A phenylalanine lay on a strand at the target's surface, with an isoleucine for company and charged side chains all around. That was the site, on a fumarylacetoacetase-like C-terminal domain-containing protein from Bdellovibrionales, and facing it was a helical minibinder of 75 residues. Every structure and outcome here came from computed predictions, not measurements.

The target's sequence: MSSQNSNNISRNIWAVGRNYANHARELNNEIPTTPVFFLKSGNCLETNSVIHLPTWSAEVHYELELALWLDENLSYSHFTLALDLTARDAQNQAKAKGLPWTLAKSFKGSCPIAPWVNLQEIESLDSLNFELFINKRSVQRGQSQDMIFKPQELLEYAKNHFPITAHDILLTGTPEGVGALRSGDSLDAILQSEDREILTCHWDVI

The starting binder's sequence: VSPLQRAVNRLLRRVRRRFPLTPEHVIFLRILTHRVGDNPSKEFAREFIRSYPGFDPRQKAQVLAILLEELARVQ

Backbone model:
């Protein structure tokens, strides 16, 4: 009898595009009727506060997203903020040629992530607000209630279509206001439940 | 409620006695308190406040003074 060694299981980062109507519109995309999933490698996670821009891209965009953690029961147990860093130049080339988004989405350090918060600290994922500041100016503001596909809908879709496993992460999409990062940028983000502070985090781009 | 969250609440109360705060100001003051509270440095606090465009120089001086007093109370 063989067993699967946990050291051989890599974490997947399941991410959703176009899950906020105004973000879809700002990129001239149609609002989807089903979730648009893509994959970031689990090795893209970055838990330190430093962002290294890839040398081969001139246009790496920030995308602030609510991130959800899957437990042993394939249920959400923790949440936090993450950046779905996107090489927009590479993504536009891939879209124009009908090619995969792997280069644009799964590069080294492309998922900076804040510390996890237990879901038991809030009553609902539907009442979360989050905001990104770059150099002290607000650039993105999101509310989880504005998601086109709610977290449970995303989970059910993923269970039905993908080999999701415990400890996988789901990124739930980004609101409008994406834009390019520059070396020297200072990022700060806050996550709130209604008016109650849940977490703050920061990143510095070098 | 953590010690830093209590410091945020005291900072907000004291700053509101000096001038009105917008919701964006409140968010900035929360971020400020956590950034400086995690790595206390008077020079870092001064520079972090100086670069914030939402306060004028008098407001920045008042915020810095109150912040440093409230963080000194955190153990």
């Amino acid at each position: 009898m063989s067993s699967q060694n946990s050291n051989n299981i890599s974490r997947n980062i399941w991410a959703v595009g176009r899950n906020y109507a105004n973000h879809a519109r700002e990129l001239n995309n149609e609002i989807p009727t089903t979730p648009v999933f893509f994959l970031k490698s689990g090795n893209c996670l970055e838990t330190n506060s430093v962002i290294h821009l890839p040398t081969w891209s001139a246009e790496v965009h920030y995308e602030l997203e609510l991130a959800l953690w899957l437990d042993e029961n394939l249920s959400y147990s923790h949440f936090t903020l993450a950046l779905d860093l996107t090489a927009r130049d590479a993504q536009n080339q891939a879209k124009a040629k009908g090619l995969p988004w792997t280069l644009a989405k799964s590069f080294k350090g492309s998922c900076p992530i804040a510390p996890w918060v237990n879901l038991q600290e809030i009553e609902s994922l539907d009442s979360l607000n989050f905001e990104l500041f770059i150099n002290k100016r607000s650039v993105q503001r999101g509310q989880s209630q504005d998601m086109i596909f709610k977290p449970q809908e995303l989970l059910e879709y993923a269970k039905n279509h993908f080999p999701i496993t415990a400890h996988d992460i789901l990124l739930t999409g980004t609101p409008e206001g994406v834009g390019a990062l520059r070396s020297g940028d200072s990022l700060d983000a806050i996550l709130q439940s209604e008016d109650r502070e849940i977490l703050t985090c920061h990143w510095d781009v070098i | 409620v953590s010690p830093l969250q209590r410091a945020v609440n005291r900072l907000l109360r004291r700053v509101r006695r000096r001038f009105p705060l917008t919701p964006e100001h409140v968010i900035f003051l929360r971020i400020l308190t956590h950034r400086v509270g995690d790595n206390p440095s008077k020079e870092f606090a001064r520079e972090f406040i100086r670069s914030y465009p939402g306060f004028d120089p008098r407001q920045k001086a008042q915020v810095l003074a109150i912040l440093l007093e409230e963080l000194a109370r955190v153990q």

At the start, the binder's second helix made most of the contacts. Its I27 rested against the target's F133 and I190, and its I31 against F133 and D188. Binder R30 and R35 formed salt bridges with target E197 and D188, respectively, while binder H34 hydrogen-bonded to E197. The binder's F28, along with F48 and S51 from the third helix, gathered around K136 on a target loop. Each mutant was built on the best design so far, which I'll call the template, and compared with it.

The first mutant was R35Y+F48W. Binder R35 had paired with target D188 and leaned on H202, and binder F48 had lain against target K136. These edits were predicted to destabilize the complex greatly, and the template stayed. The mutant could not be placed on the target with confidence. Tyrosine cannot supply arginine's charge, and tryptophan may have crowded the lysine, but the two effects could not be separated.

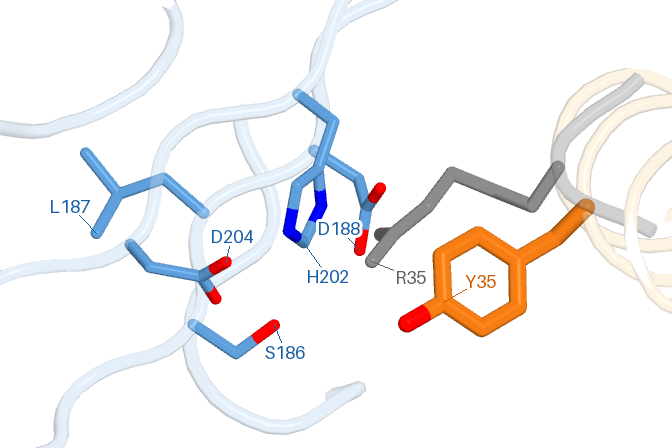
R35Y is shown with target S186, L187, D188, H202 and D204, with the old side chain gray, the new one orange and target residues blue, as in all the close-ups. In every panel, a dashed line is a polar contact in that particular model; only those that persist from model to model count as bonds in the text.

Next came V8A+P23S, in the binder's first and second helices, where neither old residue had kept in contact with the target. This mutant was flagged as probably tighter than the template in the prediction, and both edits were carried forward. The alanine and serine made no lasting contact either, so the interface did not explain the gain. A shift in how the helices sat was one possibility.

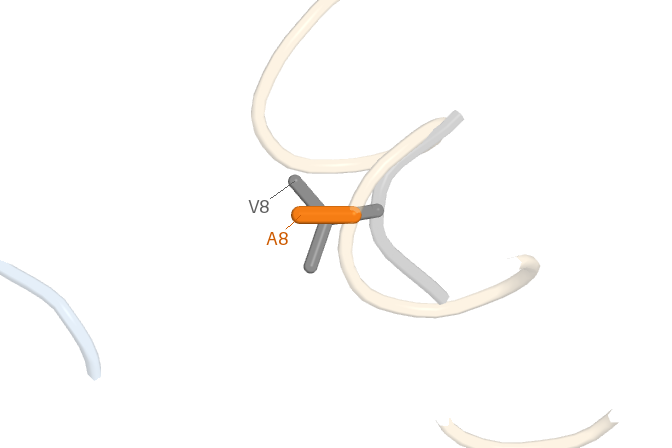
V8A is shown, with no target residue near enough to draw.

In I27E+F48M, the edits replaced the isoleucine that had touched target F133 and I190 and the phenylalanine beside target K136. Placed in the template, the pair seemed highly unfavorable to predicted binding and was dropped. No reliable bound arrangement emerged. A carboxylate would plausibly pay to shed its water against two hydrophobic side chains, although the loss of the ring at 48 may also have mattered.

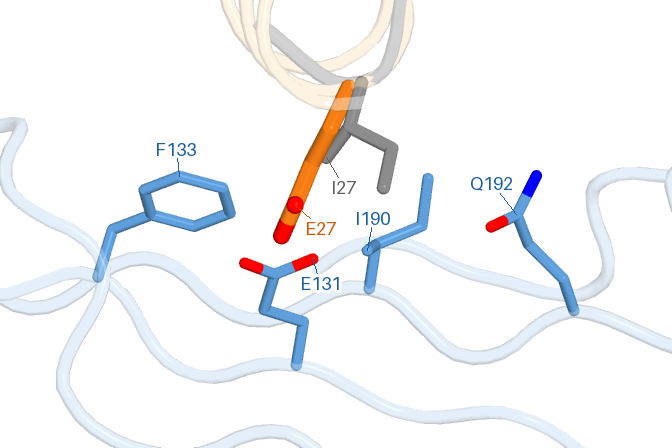
I27E is laid onto the template's pose, beside target E131, F133, I190 and Q192.

I31K+R35Q changed neighboring turns of the second helix. Binder I31 had sat against target F133 and D188, and binder R35 had bridged to D188 and touched H202. The mutant's modelled engagement with the target likely faded sharply, so the template was kept. Its position on the target was uncertain. Lysine brought a charge into a largely hydrophobic contact, while glutamine removed the charge needed for the salt bridge, and either could have been responsible.

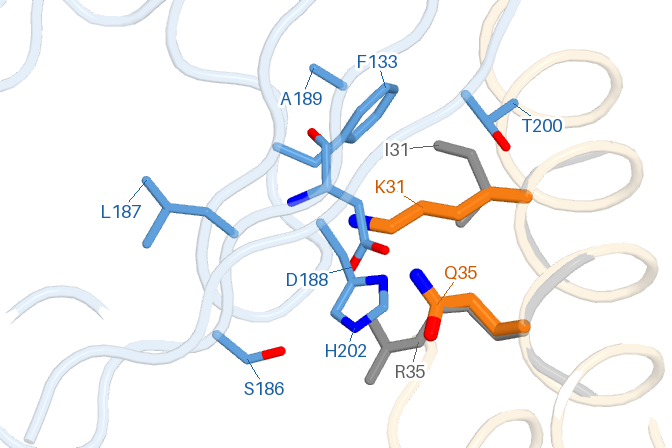
I31K+R35Q is overlaid on the template's pose, with target F133, S186, L187, D188, A189, T200 and H202.

E24H was a single edit near the beginning of the same helix, where the glutamate had lain against target F133. It was predicted to destabilize the complex and was not retained. The histidine only grazed target S138 and no longer met F133. Glutamate has a short hydrocarbon stem as well as a charge, and losing its cover over the ring may have been the cost.

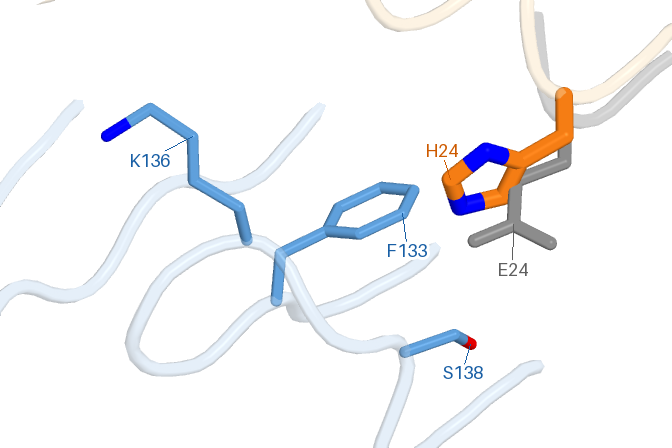
E24H appears with target F133, K136 and S138.

F48T took us to the third helix and the binder's ring beside target K136. The prediction marked it as probably far looser than the template, which stayed in place. There was no dependable pose from which to read new contacts, but this time position 48 had been changed alone. A small, branched threonine probably could not cover the lysine's long side chain as a ring could, and it may also have suited the helix less well.

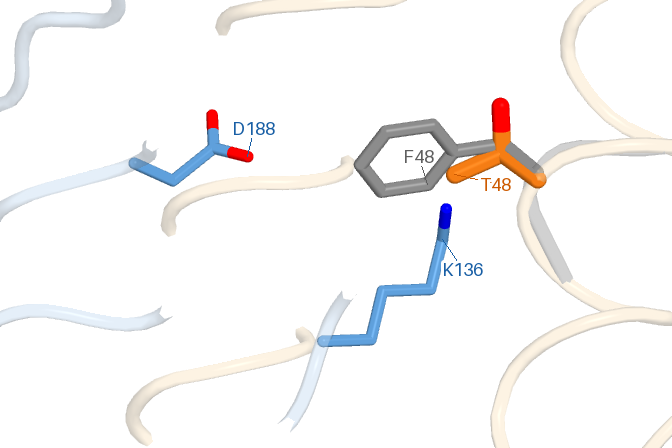
F48T is set on the template's pose, near target K136 and D188.

Then came V1M+S51E. The binder's terminal V1 had no regular partner on the target, whereas S51 had touched target K136 and hydrogen-bonded to it. In the template, these edits seemed favorable to computed binding, and the mutant became the new template. M1 made no stable contact, but E51 lay along K136 and formed a salt bridge with it. Elsewhere, binder E24 now sat near the like charge of target E131. The new charge pair was the likelier source of the gain, though neither edit was tested alone.

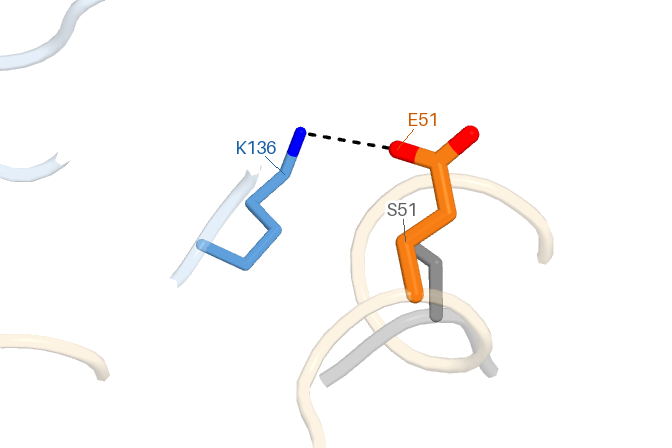
S51E is drawn with target K136.

I27A shortened the binder side chain that had rested on target F133 and I190. Predicted engagement with the target likely intensified greatly, and the edit joined the template. Alanine kept the contact with F133 and gave up I190. Meanwhile, binder R30 gained hydrogen bonds to target Q192 and the backbone of D195. Binder Q5 traded a hydrogen bond to the backbone of target E197 for packing against that residue, and binder P53 left target K136. My reading was that a smaller nonpolar group let the helix settle differently, bringing R30 within reach of new partners.

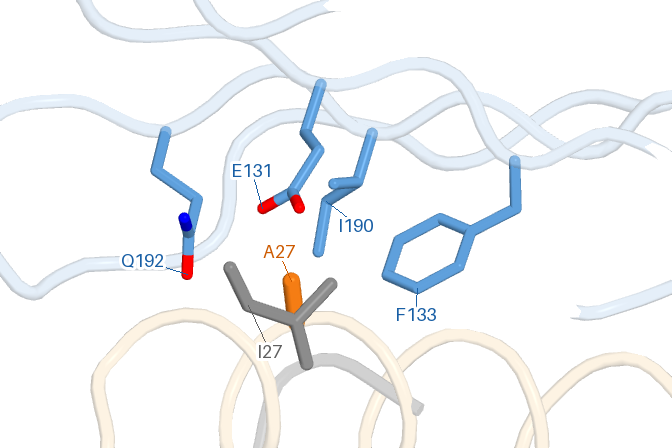
I27A is shown among target E131, F133, I190 and Q192.

R35H returned to the arginine that had touched target D188 and H202 and formed a salt bridge with the aspartate. The edit destabilized the modelled complex, and the template stood. Histidine still touched both residues, but it offered D188 a hydrogen bond in place of the salt bridge. Since histidine is shorter and mostly neutral, this suggested that charge and reach mattered here, which also fitted the earlier tyrosine and glutamine mutants.

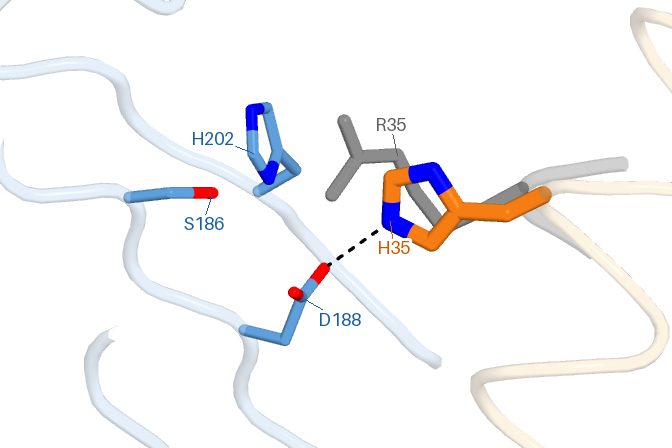
R35H appears beside target S186, D188 and H202.

E24Y+F48Y introduced two tyrosines. Binder E24 had touched target F133 and S138 while lying near the negative E131, and binder F48 had covered target K136. The pair was flagged as probably far looser in the prediction and was set aside. Yet Y24 met target E131, S138 and R141, Y48 kept K136 and hydrogen-bonded to D188, and the backbone of binder S23 gained a hydrogen bond to R141. As with histidine, position 24 had lost F133, which may have outweighed these additions. The hydroxyl at 48 could also have carried a cost.

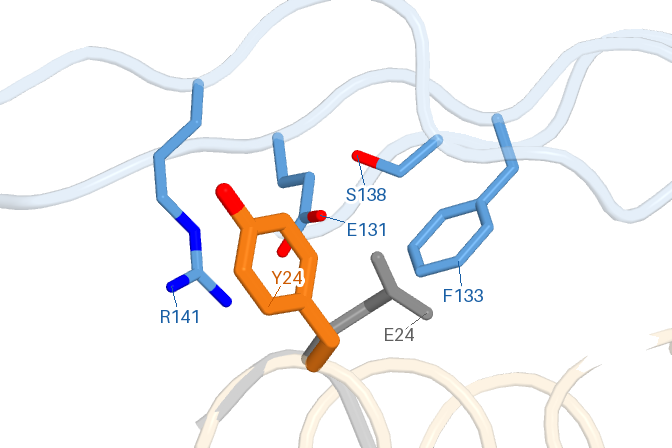
E24Y is shown with target E131, F133, S138 and R141.

N39Q+D56P altered two binder loop residues, neither of which had consistently touched the target. Together they seemed strongly unfavorable to predicted binding, and neither was kept. The mutant had no trustworthy placement, and direct contacts offered no explanation. Asparagine and aspartate often support turns, and proline restricts the backbone, so the binder's own shape may have been disturbed.

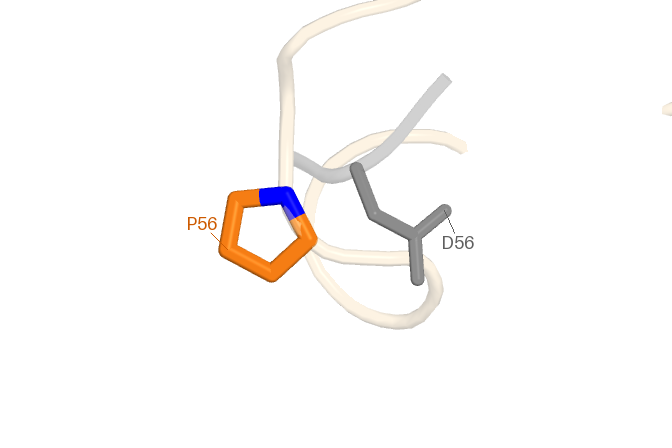
D56P is laid onto the template's pose, with no target residue close enough to show.

A27D put an acid where the binder's alanine had touched target F133. Computed engagement likely fell away steeply, and the template kept its alanine. No convincing pose was found. Aspartate is fairly small, so compactness alone did not appear sufficient. As in the mutant with glutamate here, a negative charge probably sat poorly against the hydrophobic patch, with target E131 nearby.

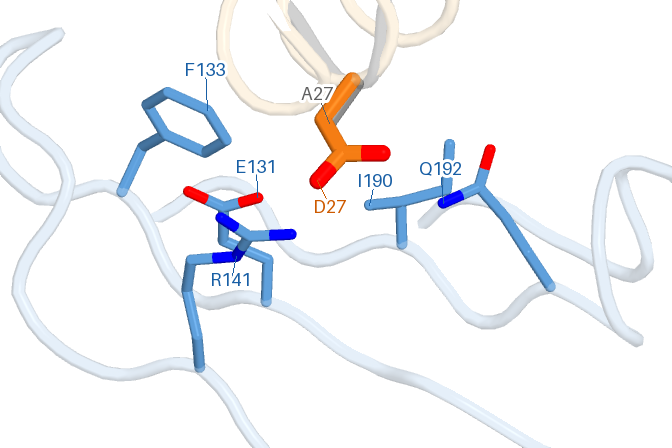
A27D is overlaid on the template's pose, among target E131, F133, R141, I190 and Q192.

A27I+E51Y restored isoleucine where alanine had met target F133, and replaced the glutamate paired with target K136. The predicted outcome was a greatly destabilized complex, leaving the template as it was. The binder's placement was again unresolved. Isoleucine had already ranked well below alanine, but the earlier template carrying I27 and E51 had held a defined pose. That suggested a further cost from tyrosine, perhaps through loss of the salt bridge.

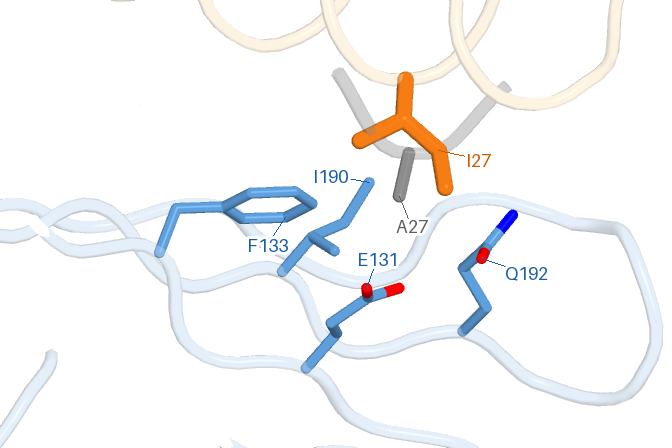
A27I is drawn with target E131, F133, I190 and Q192.

P3A changed a proline in the binder's first helix that had made no persistent contact with the target. In predicted binding it was probably indistinguishable from the template, and it was not carried forward. Alanine found no regular partner either, consistent with a position that had little bearing on the interface.

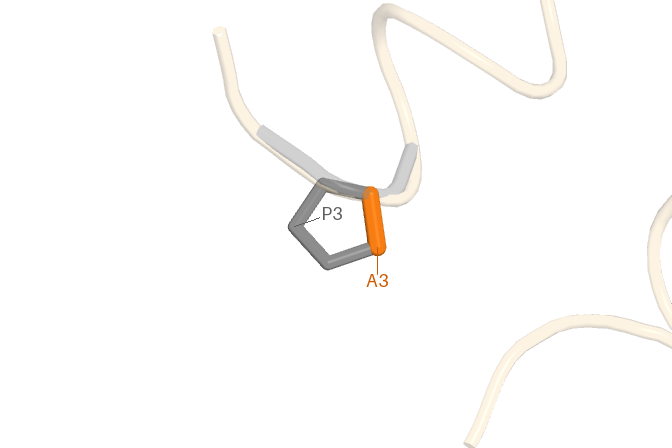
P3A is shown, with no target residue within drawing distance.

In H34F+F48Y, the binder's histidine had touched target E197 and T200 and hydrogen-bonded to E197, while F48 had rested on target K136. The combination seemed very unfavorable to modelled binding, and the template remained. F34 kept both neighbors but lost the hydrogen bond, and Y48 again touched K136 and hydrogen-bonded to D188. Binder R30 picked up target R196 and binder P53 regained K136, but Q5 and R30 lost their packing against E197, as did R35 against D188. A nonpolar ring beside an acid was a plausible cause. However, both mutants containing F48Y fared badly, so its hydroxyl may have interfered at D188.

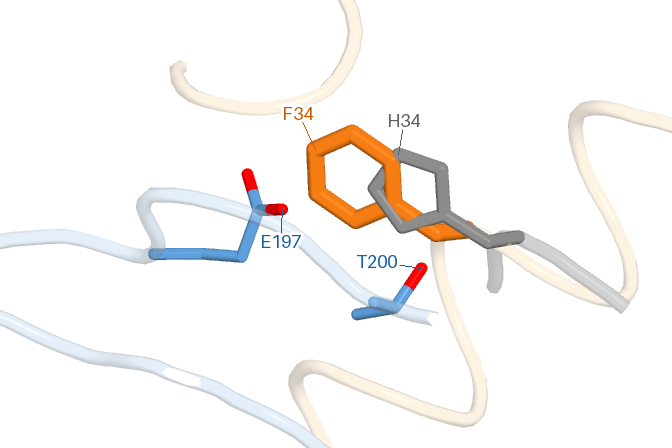
H34F appears with target E197 and T200.

The best design overall was therefore the template carrying V1M+V8A+P23S+I27A+S51E. It ranked far above the start, with a confidently predicted interface.

Its sequence: MSPLQRAANRLLRRVRRRFPLTSEHVAFLRILTHRVGDNPSKEFAREFIREYPGFDPRQKAQVLAILLEELARVQ

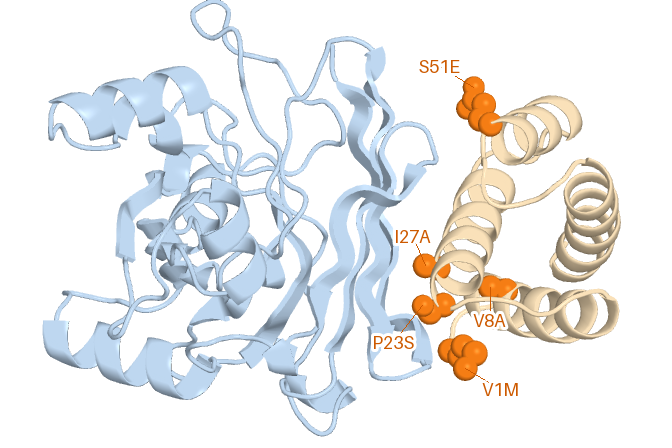
The whole final complex is shown with the target pale blue, the binder pale orange and the side chains that differ from the start as orange spheres.

So what did this target want from a binder? The predictions favored a helix laid across target F133 and I190, with a small, nonpolar alanine at binder position 27. In the best design, binder E24, F28 and I31 also covered F133, although F28 was never varied and I31 was changed only in a pair. Around that patch, the favored side chains were polar partners for the target's acids: arginine at 35 for D188 and, on less direct evidence, histidine at 34 and the unvaried arginine at 30 for E197. At target K136, the predictions favored phenylalanine at 48 for packing and glutamate at 51 to meet the charge.

They disfavored bulk or negative charge at 27, histidine at 24 or 35, and threonine at 48. Paired edits also gave reason for caution about lysine at 31, phenylalanine at 34, tyrosine at 24 or 51, other replacements at 48, and changes to the binder's loops. New hydrogen bonds did not guarantee better predicted binding, and the designs that fared best kept F133 covered and the salt bridges around it intact.